Engineer: The target is a DUF721 domain-containing protein from the Bacteroidota/Chlorobiota group, and the binder is an antibody Fv, numbered sequentially along each chain.

Target: MLSGFKSIKEVFENEPKLRGIRSVVKESLAVYDFFIIFPEFKKAVIPQKVEKKRLFLKIENPVWRNELKFKETEIVKKINSHFKTEIIKWIKFIS

Starting design: VH: EVQLLESGGGLVQPGGSLRLSCAASGFTFSNLYMNWVRQAPGKGLEWVSSIIVKSGITYYADSLKGRFTISRDNSKNTLYLQMNSLRAEDTAVYYCARDLYGALDIWGQGTLVTVSS VL: QSVLTQPPSASGTPGQRVTISCTGTSSNIGGVNLISWYQQLPGTAPKLLIYGNSLRASGVPNRFSGSKSGTSASLAISGLRSEDFADYYCGTFDPGKMRVVFGGGTRLEIK

Predicted structure:
Amino acid sequence: MLSGFKSIKEVFENEPKLRGIRSVVKESLAVYDFFIIFPEFKKAVIPQKVEKKRLFLKIENPVWRNELKFKETEIVKKINSHFKTEIIKWIKFIS
Amino acid sequence: EVQLLESGGGLVQPGGSLRLSCAASGFTFSNLYMNWVRQAPGKGLEWVSSIIVKSGITYYADSLKGRFTISRDNSKNTLYLQMNSLRAEDTAVYYCARDLYGALDIWGQGTLVTVSS
Amino acid sequence: QSVLTQPPSASGTPGQRVTISCTGTSSNIGGVNLISWYQQLPGTAPKLLIYGNSLRASGVPNRFSGSKSGTSASLAISGLRSEDFADYYCGTFDPGKMRVVFGGGTRLEIK
């Protein structure tokens, strides 16, 4: 289940050429790693941005959009678990 | 010391093939992204391809039209770029670069690929 | 055509401050906080200066700074020195293209 990815803190603090990370950068990592976390969504879902811990997912297919709305809590939990910290709280499902 | 060293560049005729290697030292391939980025003579940087080292998920620039394949051998700490059906516009210095969430913090020195008759 | 637009050149004199712009879209520069800046000295590989919009890589002097406003990012270099003669590139992740994108580069001349 857990993929063995390093935490965000470990990635930036263990590298001598980098100086850590800010919270707004952390939010954008949900967009960057989205398809690592959800490879099954590659054809159907486009992560667009994060604003104030809200991840915007563009889903053109209304059946997929309805299905994933029912799984919002599960999706949020999987993203935050991947990063070992709360980086998002909600999802905005858009078309 | 963290280093990336590209090799395998050279002169090749149009339609030919070439395989580039990028040897990493001073760090272990793990939960990272690795990139190939090219630069034609006198031109800017152009992203070519990325791989998520652990999972093997790959991404390519649309302009490649399926002619290039990125891969890695984690046991050898090495990244590869297989280039087929080469064209004159593929002439460039090819860099490999480590990608820490959009921070391309380590670059190799590049290897030159020249596609010419 | 590069996805991100930079002026092809900029210039300044020693001690001055210069800014280099990088304009994108609401989806890449506007939507993500993963903007990076690279310095490429003549005949060398690119070197990371700035990541995460405004964070300096280790060893980069504080006279280099990055910022973002709307769909545009800026690299500012204060106290210009002759060794700052280089090409400068912005880069970011474009979620709509699912890939890394770069600006066309800016050649900075020190007069």
């Amino acid at each position: 289940m857990l993929s063995g990815f390093k935490s965000i803190k470990e990635v930036f603090e263990n590298e001598p050429k980098l100086r850590g990370i800010r919270s707004v950068v952390k939010e954008s990592l949900a967009v960057y790693d989205f398809f690592i976390i959800f490879p099954e969504f590659k054809k159907a879902v486009i992560p667009q941005k994060v604003e104030k811990k809200r991840l915007f997912l563009k889903i053109e297919n209304p059946v997929w959009r309805n299905e994933l709305k029912f799984k919002e809590t599960e999706i949020v939990k999987k993203i935050n678990s991947h990063f070992k910290t709360e980086i998002i709280k909600w999802i905005k499902f858009i078309s | 010391e963290v280093q990336l060293l590209e090799s395998g560049g050279g002169l090749v005729q149009p339609g030919g093939s070439l395989r580039l290697s990028c040897a990493a030292s001073g760090f272990t391939f793990s939960n990272l992204y690795m990139n190939w980025v090219r630069q034609a003579p006198g031109k800017g940087l152009e992203w070519v391809s990325s791989i998520i080292v652990k999972s093997g998920i790959t991404y390519y620039a649309d302009s490649l039209k399926g002619r290039f394949t990125i891969s890695r051998d984690n046991s050898k700490n090495t990244l590869y770029l297989q280039m087929n059906s080469l064209r004159a516009e593929d002439t460039a210095v090819y860099y490999c670069a480590r990608d820490l969430y959009g921070a391309l913090d380590i670059w190799g020195q590049g290897t030159l690929v020249t596609v010419s008759s | 055509q590069s996805v991100l637009t930079q002026p092809p050149s900029a210039s300044g004199t020693p001690g001055q401050r210069v800014t280099i712009s990088c304009t994108g879209t609401s989806s890449n520069i506007g939507g993500v906080n993963l903007i990076s800046w690279y310095q490429q000295l003549p005949g060398t590989a690119p070197k990371l200066l700035i990541y995460g919009n405004s964070l300096r890589a280790s060893g980069v002097p504080n006279r280099f700074s990055g910022s973002k406003s709307g769909t545009s990012a800026s690299l500012a270099i204060s106290g210009l020195r002759s060794e700052d003669f280089a090409d400068y590139y912005c880069g970011t992740f474009d979620p709509g293209k699912m890939r890394v994108v770069f600006g066309g580069g800016t050649r900075l001349e020190i007069k």

How does it sit?

Analyst: Across a mostly helical face. Heavy Tyr33, Asp99 and Tyr101 and light Leu34 and Phe93 surround target Tyr32, while light Tyr51 and Leu55 cover a hydrophobic patch at target Phe12, Leu18 and Ile21. All structures and outcomes here are computed, not measured. Each variant is compared with the parent, the best design so far.

Engineer: Heavy Ile57 grazes target Phe35 and Lys42. Does threonine in place of Ile57 raise, lower or preserve predicted binding?

Analyst: It roughly preserves it, so the parent stays. Threonine still grazes Lys42, and such marginal contact probably leaves little to lose.

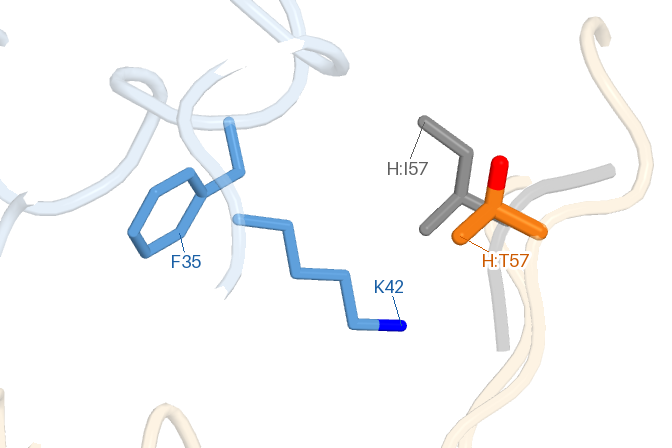
Threonine in place of heavy Ile57 near target Phe35 and Lys42, with the old side chain gray, the new one orange and target residues blue. Here and below, any dashes link polar atoms that lie close in one sampled model; the discussion ignores those that don't recur across predictions.

Engineer: Next come threonine in place of heavy Asn31, leucine in place of heavy Asp99, proline in place of light Ala57 and leucine in place of light Lys97. Asn31 hydrogen-bonds to target Gly4's backbone and Asp99 to Tyr32; the others make little or no contact. Could this cost some grip?

Analyst: No, the predicted grip stays about the same, and the parent stands. Both bonds go, but the pose shifts and heavy Tyr101 gains target Ile8 and Lys9, perhaps compensating.

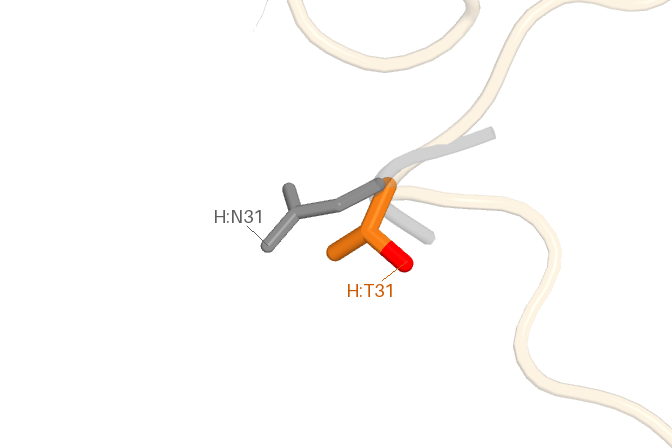
Threonine in place of heavy Asn31, with the old binder laid onto the new pose and no target residue close enough to draw.

Engineer: Suppose we introduce methionine in place of heavy Leu104, which has no steady contact, and glutamine in place of light Met98, which packs against target Phe35. What happens?

Analyst: Predicted binding improves, making this the parent. Met104 makes no steady contact and Gln98 only brushes Phe35, so the contacts don't explain the gain.

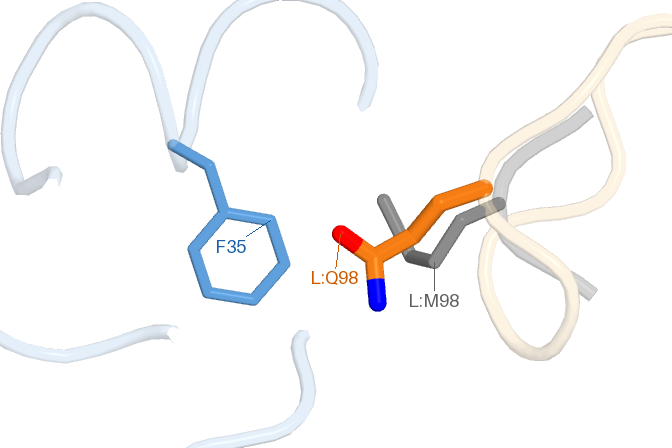
Glutamine in place of light Met98, beside target Phe35.

Engineer: Take glutamine in place of heavy Asn31, valine in place of heavy Tyr33, leucine in place of heavy Tyr101 and isoleucine in place of light Gly31. In this parent, Tyr33 lies against target Tyr32 and Ile36, and Tyr101 against Ile8, Phe12 and Leu29. Gly31 grazes Lys49, and Asn31 is free. Keep or drop?

Analyst: Drop it; predicted binding suffers badly, and no reliable pose emerges. Losing two broad rings from hydrophobic surfaces is a plausible cause, though neither change is isolated.

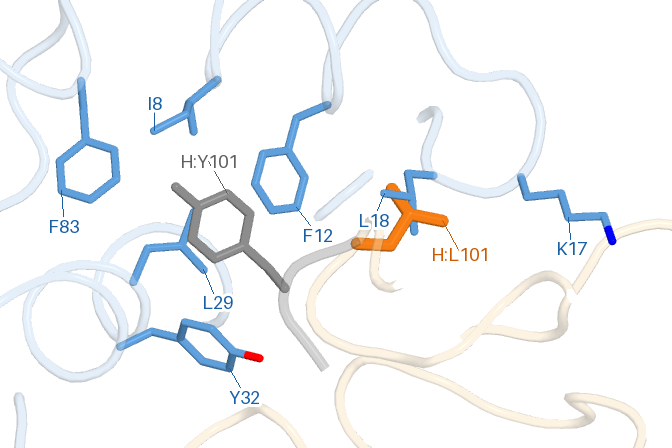
Leucine in place of heavy Tyr101, laid onto the earlier pose near target Ile8, Phe12, Leu29 and Tyr32.

Engineer: Now threonine in place of heavy Asn31, alanine in place of both heavy Leu100 and light Gly96, and methionine in place of light Gln98. Only Gln98 touches the target, faintly, at Phe35. Beneficial, detrimental or neutral?

Analyst: Detrimental in the prediction. Methionine regains the Phe35 packing and the others make glancing contacts, which leaves the decline unexplained.

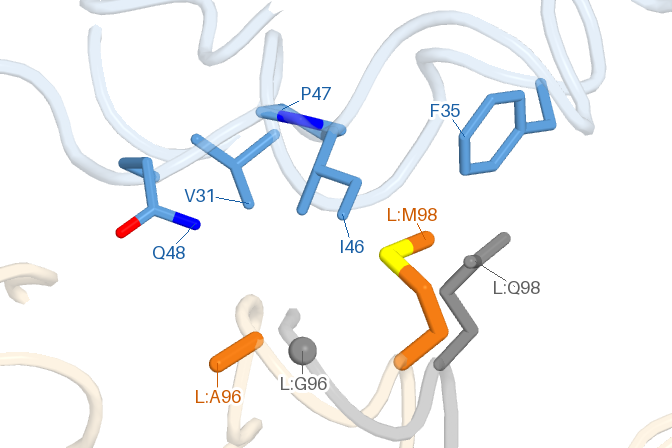
Methionine in place of light Gln98 and alanine in place of light Gly96, near target Phe35 and Ile46.

Engineer: Light Val32 just reaches target Ser28. Does phenylalanine in place of Val32 raise, lower or preserve predicted binding?

Analyst: It lowers it sharply. The ring meets target Lys49, but the pose shifts: heavy Tyr33 loses its packing against target Tyr32, and heavy Asp99 its hydrogen bond there. The ring may be too bulky for the original fit.

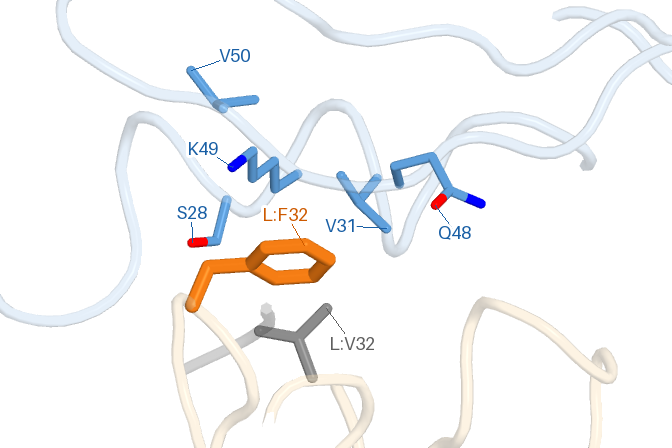
Phenylalanine in place of light Val32, near target Ser28, Val31 and Lys49.

Engineer: Light Tyr51, a framework residue, now only skims target Leu18. Could isoleucine in place of Tyr51 cost some grip?

Analyst: Yes, the predicted grip loosens. Isoleucine reaches target Ile21, but the binder moves and loses those same Tyr32 contacts. The tyrosine may help seat the binder despite touching little.

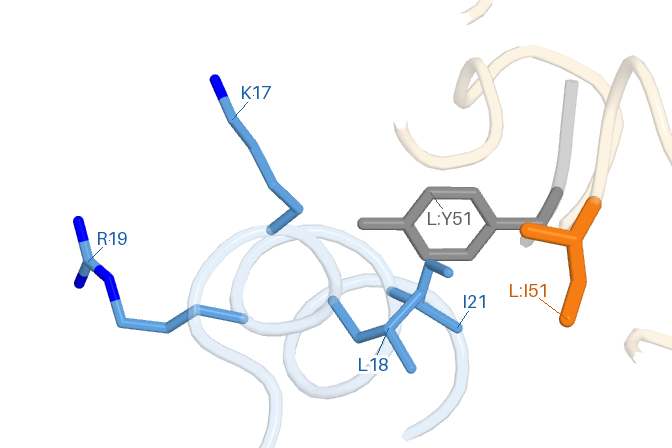
Isoleucine in place of light Tyr51, near target Leu18 and Ile21.

Engineer: Suppose we put lysine in place of light Val32, at the edge of target Ser28. What happens?

Analyst: Predicted binding weakens greatly. Its backbone hydrogen-bonds to Ser28, but the pose shifts and those Tyr32 contacts go again. With aromatic and charged replacements both faring poorly, size looks like the shared problem.

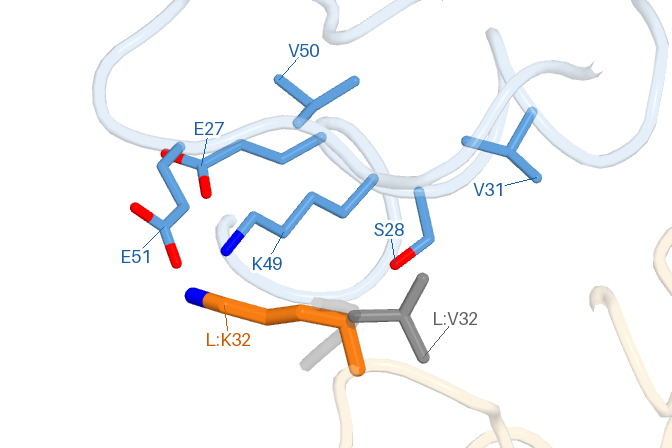
Lysine in place of light Val32, near target Glu27, Ser28 and Lys49.

Engineer: Consider isoleucine in place of heavy Ser30, glycine in place of heavy Arg98, tryptophan in place of heavy Tyr101 and leucine in place of light Gly31. Tyr101 covers target Ile8, Phe12 and Leu29, Gly31 grazes Lys49, and the others have no steady contact. Keep or drop?

Analyst: Drop it; predicted binding falls steeply, with no trustworthy pose. Glycine might loosen the heavy CDR3 loop, or tryptophan crowd it, but the effects can't be separated.

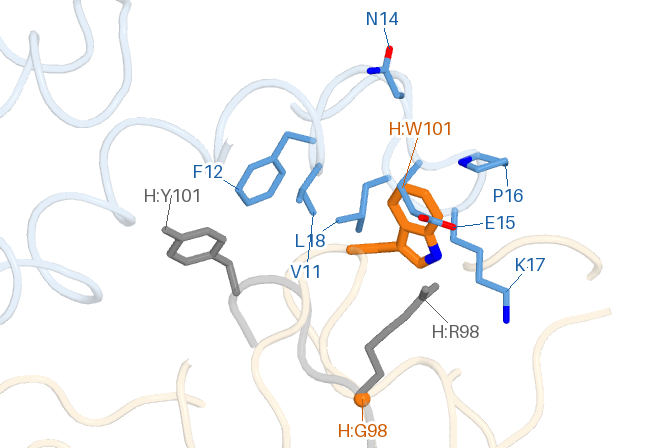
Tryptophan in place of heavy Tyr101 and glycine in place of heavy Arg98, laid onto the earlier pose near target Phe12, Glu15 and Leu18.

Engineer: Next are glutamine in place of both heavy Ser30 and light Gly31, valine in place of light Asn33 and methionine in place of light Ser54. Asn33 rests on target Val24 and bonds through its backbone to Ser28; the others contribute little or no contact. Beneficial, detrimental or neutral?

Analyst: Detrimental, as modelled. Met54 reaches target Ile21, but Val33 merely brushes Ser28 and Tyr32, and the shifted pose loses heavy-chain contacts with Tyr32. Asn33 may help hold the alignment.

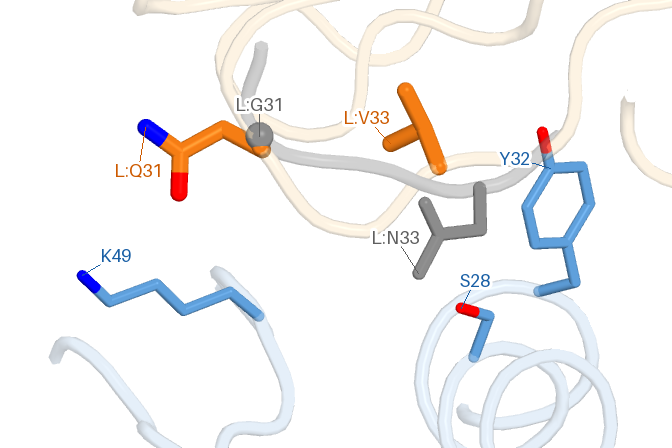
Valine in place of light Asn33 and glutamine in place of light Gly31, with the old binder laid onto the new pose near target Ser28, Tyr32 and Lys49.

Engineer: Take serine in place of heavy Thr28, leucine in place of heavy Ile52, glutamate in place of heavy Leu100 and valine in place of light Leu34. Ile52 contacts target Ile36, and Leu34 contacts Ser28, Leu29 and Tyr32; the others are free. Is predicted binding raised, lowered or preserved?

Analyst: Lowered greatly, with no dependable pose. Shortening Leu34 could leave a gap, and glutamate puts charge near a hydrophobic patch, but both are inferences.

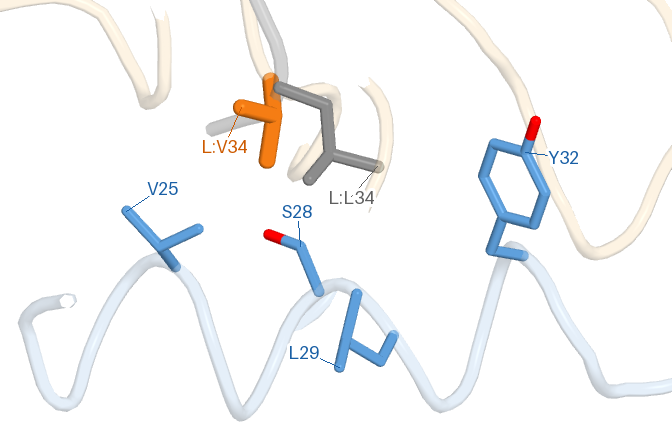
Valine in place of light Leu34, laid onto the earlier pose near target Val25, Ser28, Leu29 and Tyr32.

Engineer: Light Gly31 and Gln98 skim target Lys49 and Phe35, respectively. Could valine in place of Gly31, with arginine in place of Gln98, cost some grip?

Analyst: Yes, the modelled grip loosens. Valine makes no steady contact, while arginine lies against Phe35. As with methionine, more contact there brings no evident reward, though the cause is unclear.

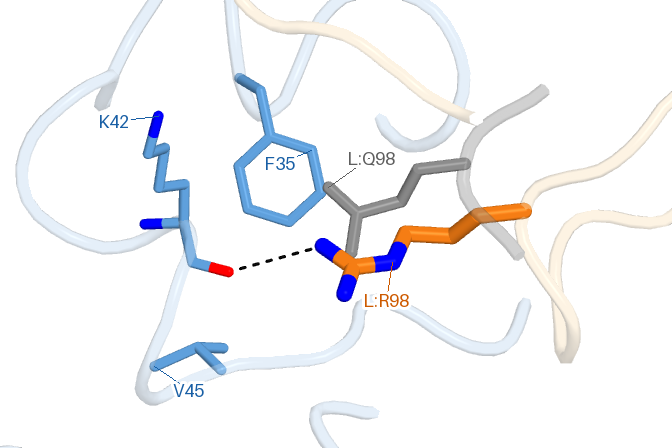
Arginine in place of light Gln98, near target Phe35, Lys42 and Val45.

Engineer: Heavy Gly102 only just meets target Tyr32. Suppose we put alanine in place of Gly102. What happens?

Analyst: Predicted binding improves, and this becomes the parent. Alanine packs against Tyr32, its methyl group probably filling a small gap. Light Leu34 loses contact with that ring, while light Leu55 gains target Phe12.

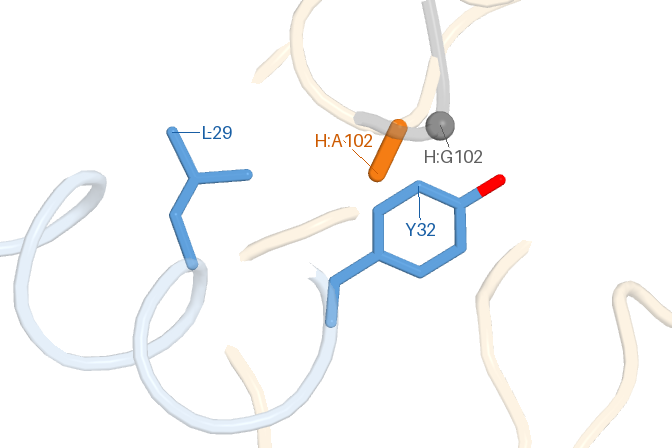
Alanine in place of heavy Gly102, with the old binder laid onto the new pose beside target Leu29 and Tyr32.

Engineer: Now serine in place of light Asn33, which holds target Val24 and Ser28, and valine in place of light Pro95, which contacts Val31 and Gln48. Keep or drop?

Analyst: Drop it; predicted binding suffers heavily. Serine only grazes target Tyr32, and valine retains just Val31. The pose shifts, pulling heavy Tyr33 and Asp99 off Tyr32 despite a new salt bridge from heavy Arg98 to target Glu15. Either substitution might unseat the light-chain loops.

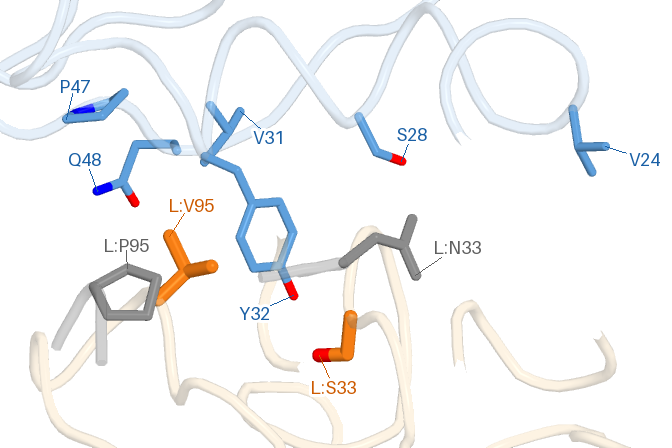
Valine in place of light Pro95 and serine in place of light Asn33, near target Val24, Ser28, Val31 and Gln48.

Engineer: Consider leucine in place of heavy Asp99, tryptophan in place of heavy Tyr101, isoleucine in place of light Leu55 and proline in place of light Ser58. In this parent, Asp99 hydrogen-bonds to target Tyr32, Tyr101 to Glu13, and Ser58 to Lys6's backbone. Tyr101 and Leu55 both cover Phe12. Beneficial, detrimental or neutral?

Analyst: Strongly detrimental in the prediction. Hydrophobic packing largely survives, but those hydrogen bonds vanish and heavy Tyr33 leaves Tyr32. The combined loss probably matters, since an earlier variant tolerated Leu99.

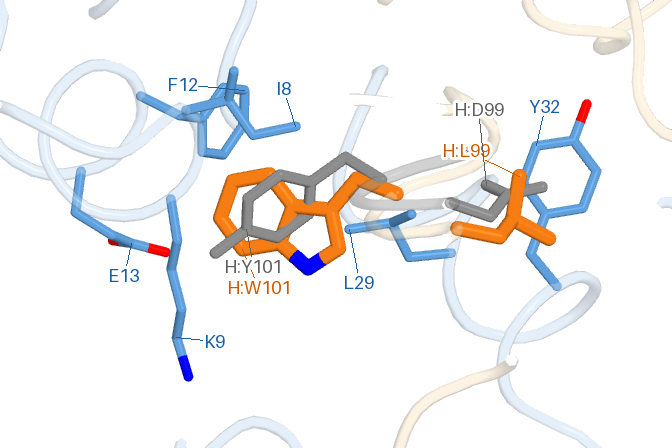
Tryptophan in place of heavy Tyr101 and leucine in place of heavy Asp99, near target Phe12, Glu13, Leu29 and Tyr32.

Engineer: Light Val100 brushes target Tyr32. Does threonine in place of Val100 raise, lower or preserve predicted binding?

Analyst: It raises it, giving a new parent. Threonine also just brushes Tyr32, so the effect may be indirect. Light Ala57 gains packing against target Ile8 and light Ser58 bonds to that residue's backbone, though some contacts elsewhere are lost.

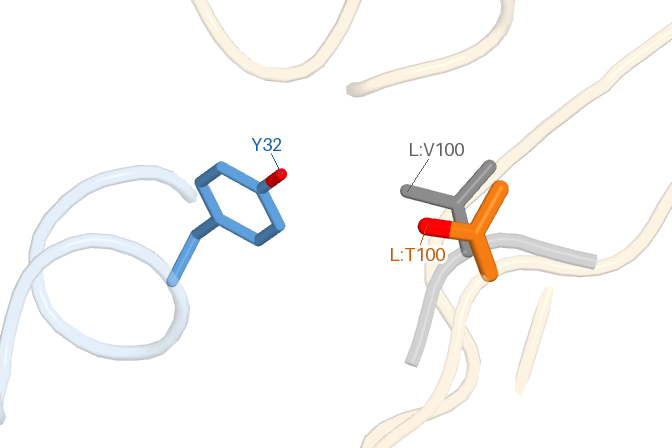
Threonine in place of light Val100, beside target Tyr32.

Engineer: Take serine in place of heavy Asp99 and, in the light chain, arginine in place of Gly31, valine in place of Ser54 and tryptophan in place of Phe93. Asp99 and Phe93 contact target Tyr32, Ser54 grazes Ile21, and Gly31 is free. Could this cost some grip?

Analyst: No, the predicted grip tightens, and all four carry forward. Ser99 keeps the hydrogen bond to Tyr32, Trp93 lies against that ring, and Val54 meets Ile21. Arg31 bonds to target Gln48 and packs along Lys49, probably helped by its long reach and polar tip. No single substitution can take the credit.

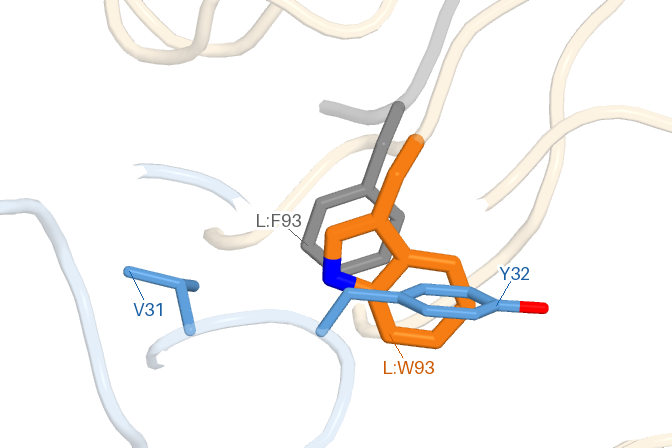
Tryptophan in place of light Phe93, near target Val31 and Tyr32.

Engineer: Which design is best overall?

Analyst: That last variant, whose predicted binding is far better than the start's, with a confidently modelled interface. It carries heavy Ser99, Ala102 and Met104, and light Arg31, Val54, Trp93, Gln98 and Thr100.

Final design: VH: EVQLLESGGGLVQPGGSLRLSCAASGFTFSNLYMNWVRQAPGKGLEWVSSIIVKSGITYYADSLKGRFTISRDNSKNTLYLQMNSLRAEDTAVYYCARSLYAAMDIWGQGTLVTVSS VL: QSVLTQPPSASGTPGQRVTISCTGTSSNIGRVNLISWYQQLPGTAPKLLIYGNVLRASGVPNRFSGSKSGTSASLAISGLRSEDFADYYCGTWDPGKQRTVFGGGTRLEIK

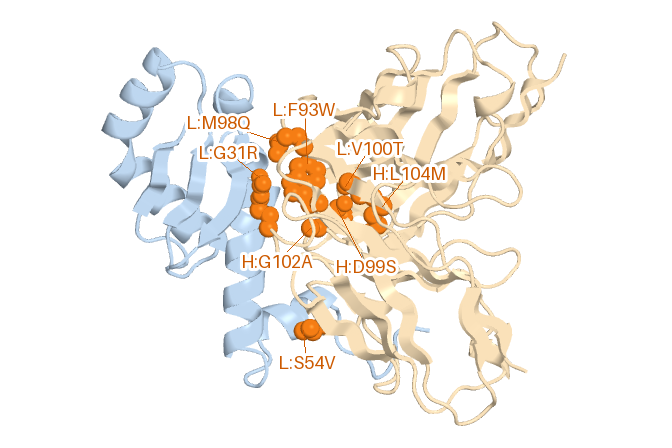
The final complex, with the target pale blue, the binder pale orange and side chains that differ from the start as orange spheres.

Engineer: What does this target want from a binder?

Analyst: The predictions favor enclosing target Tyr32 with aromatics at heavy 33 and light 93, alanine at heavy 102 and a small hydrogen-bonding side chain at heavy 99. The hydrophobic surface at target Ile8, Phe12, Leu18, Ile21 and Leu29 suits heavy Tyr101 and light Leu34, Tyr51, Val54 and Leu55. Polar partners fit the edges, with light Ser58 at the backbone of target Lys6 and Ile8, and light Arg31 at Gln48. Threonine is favored over valine at light 100.

The predictions disfavor large side chains at light 32 and isoleucine at light 51. Replacing heavy Tyr101 or light Asn33 also looks risky, though those changes appear only in combinations. Above all, a new peripheral contact does not appear to repay a shift that pulls the heavy chain off target Tyr32.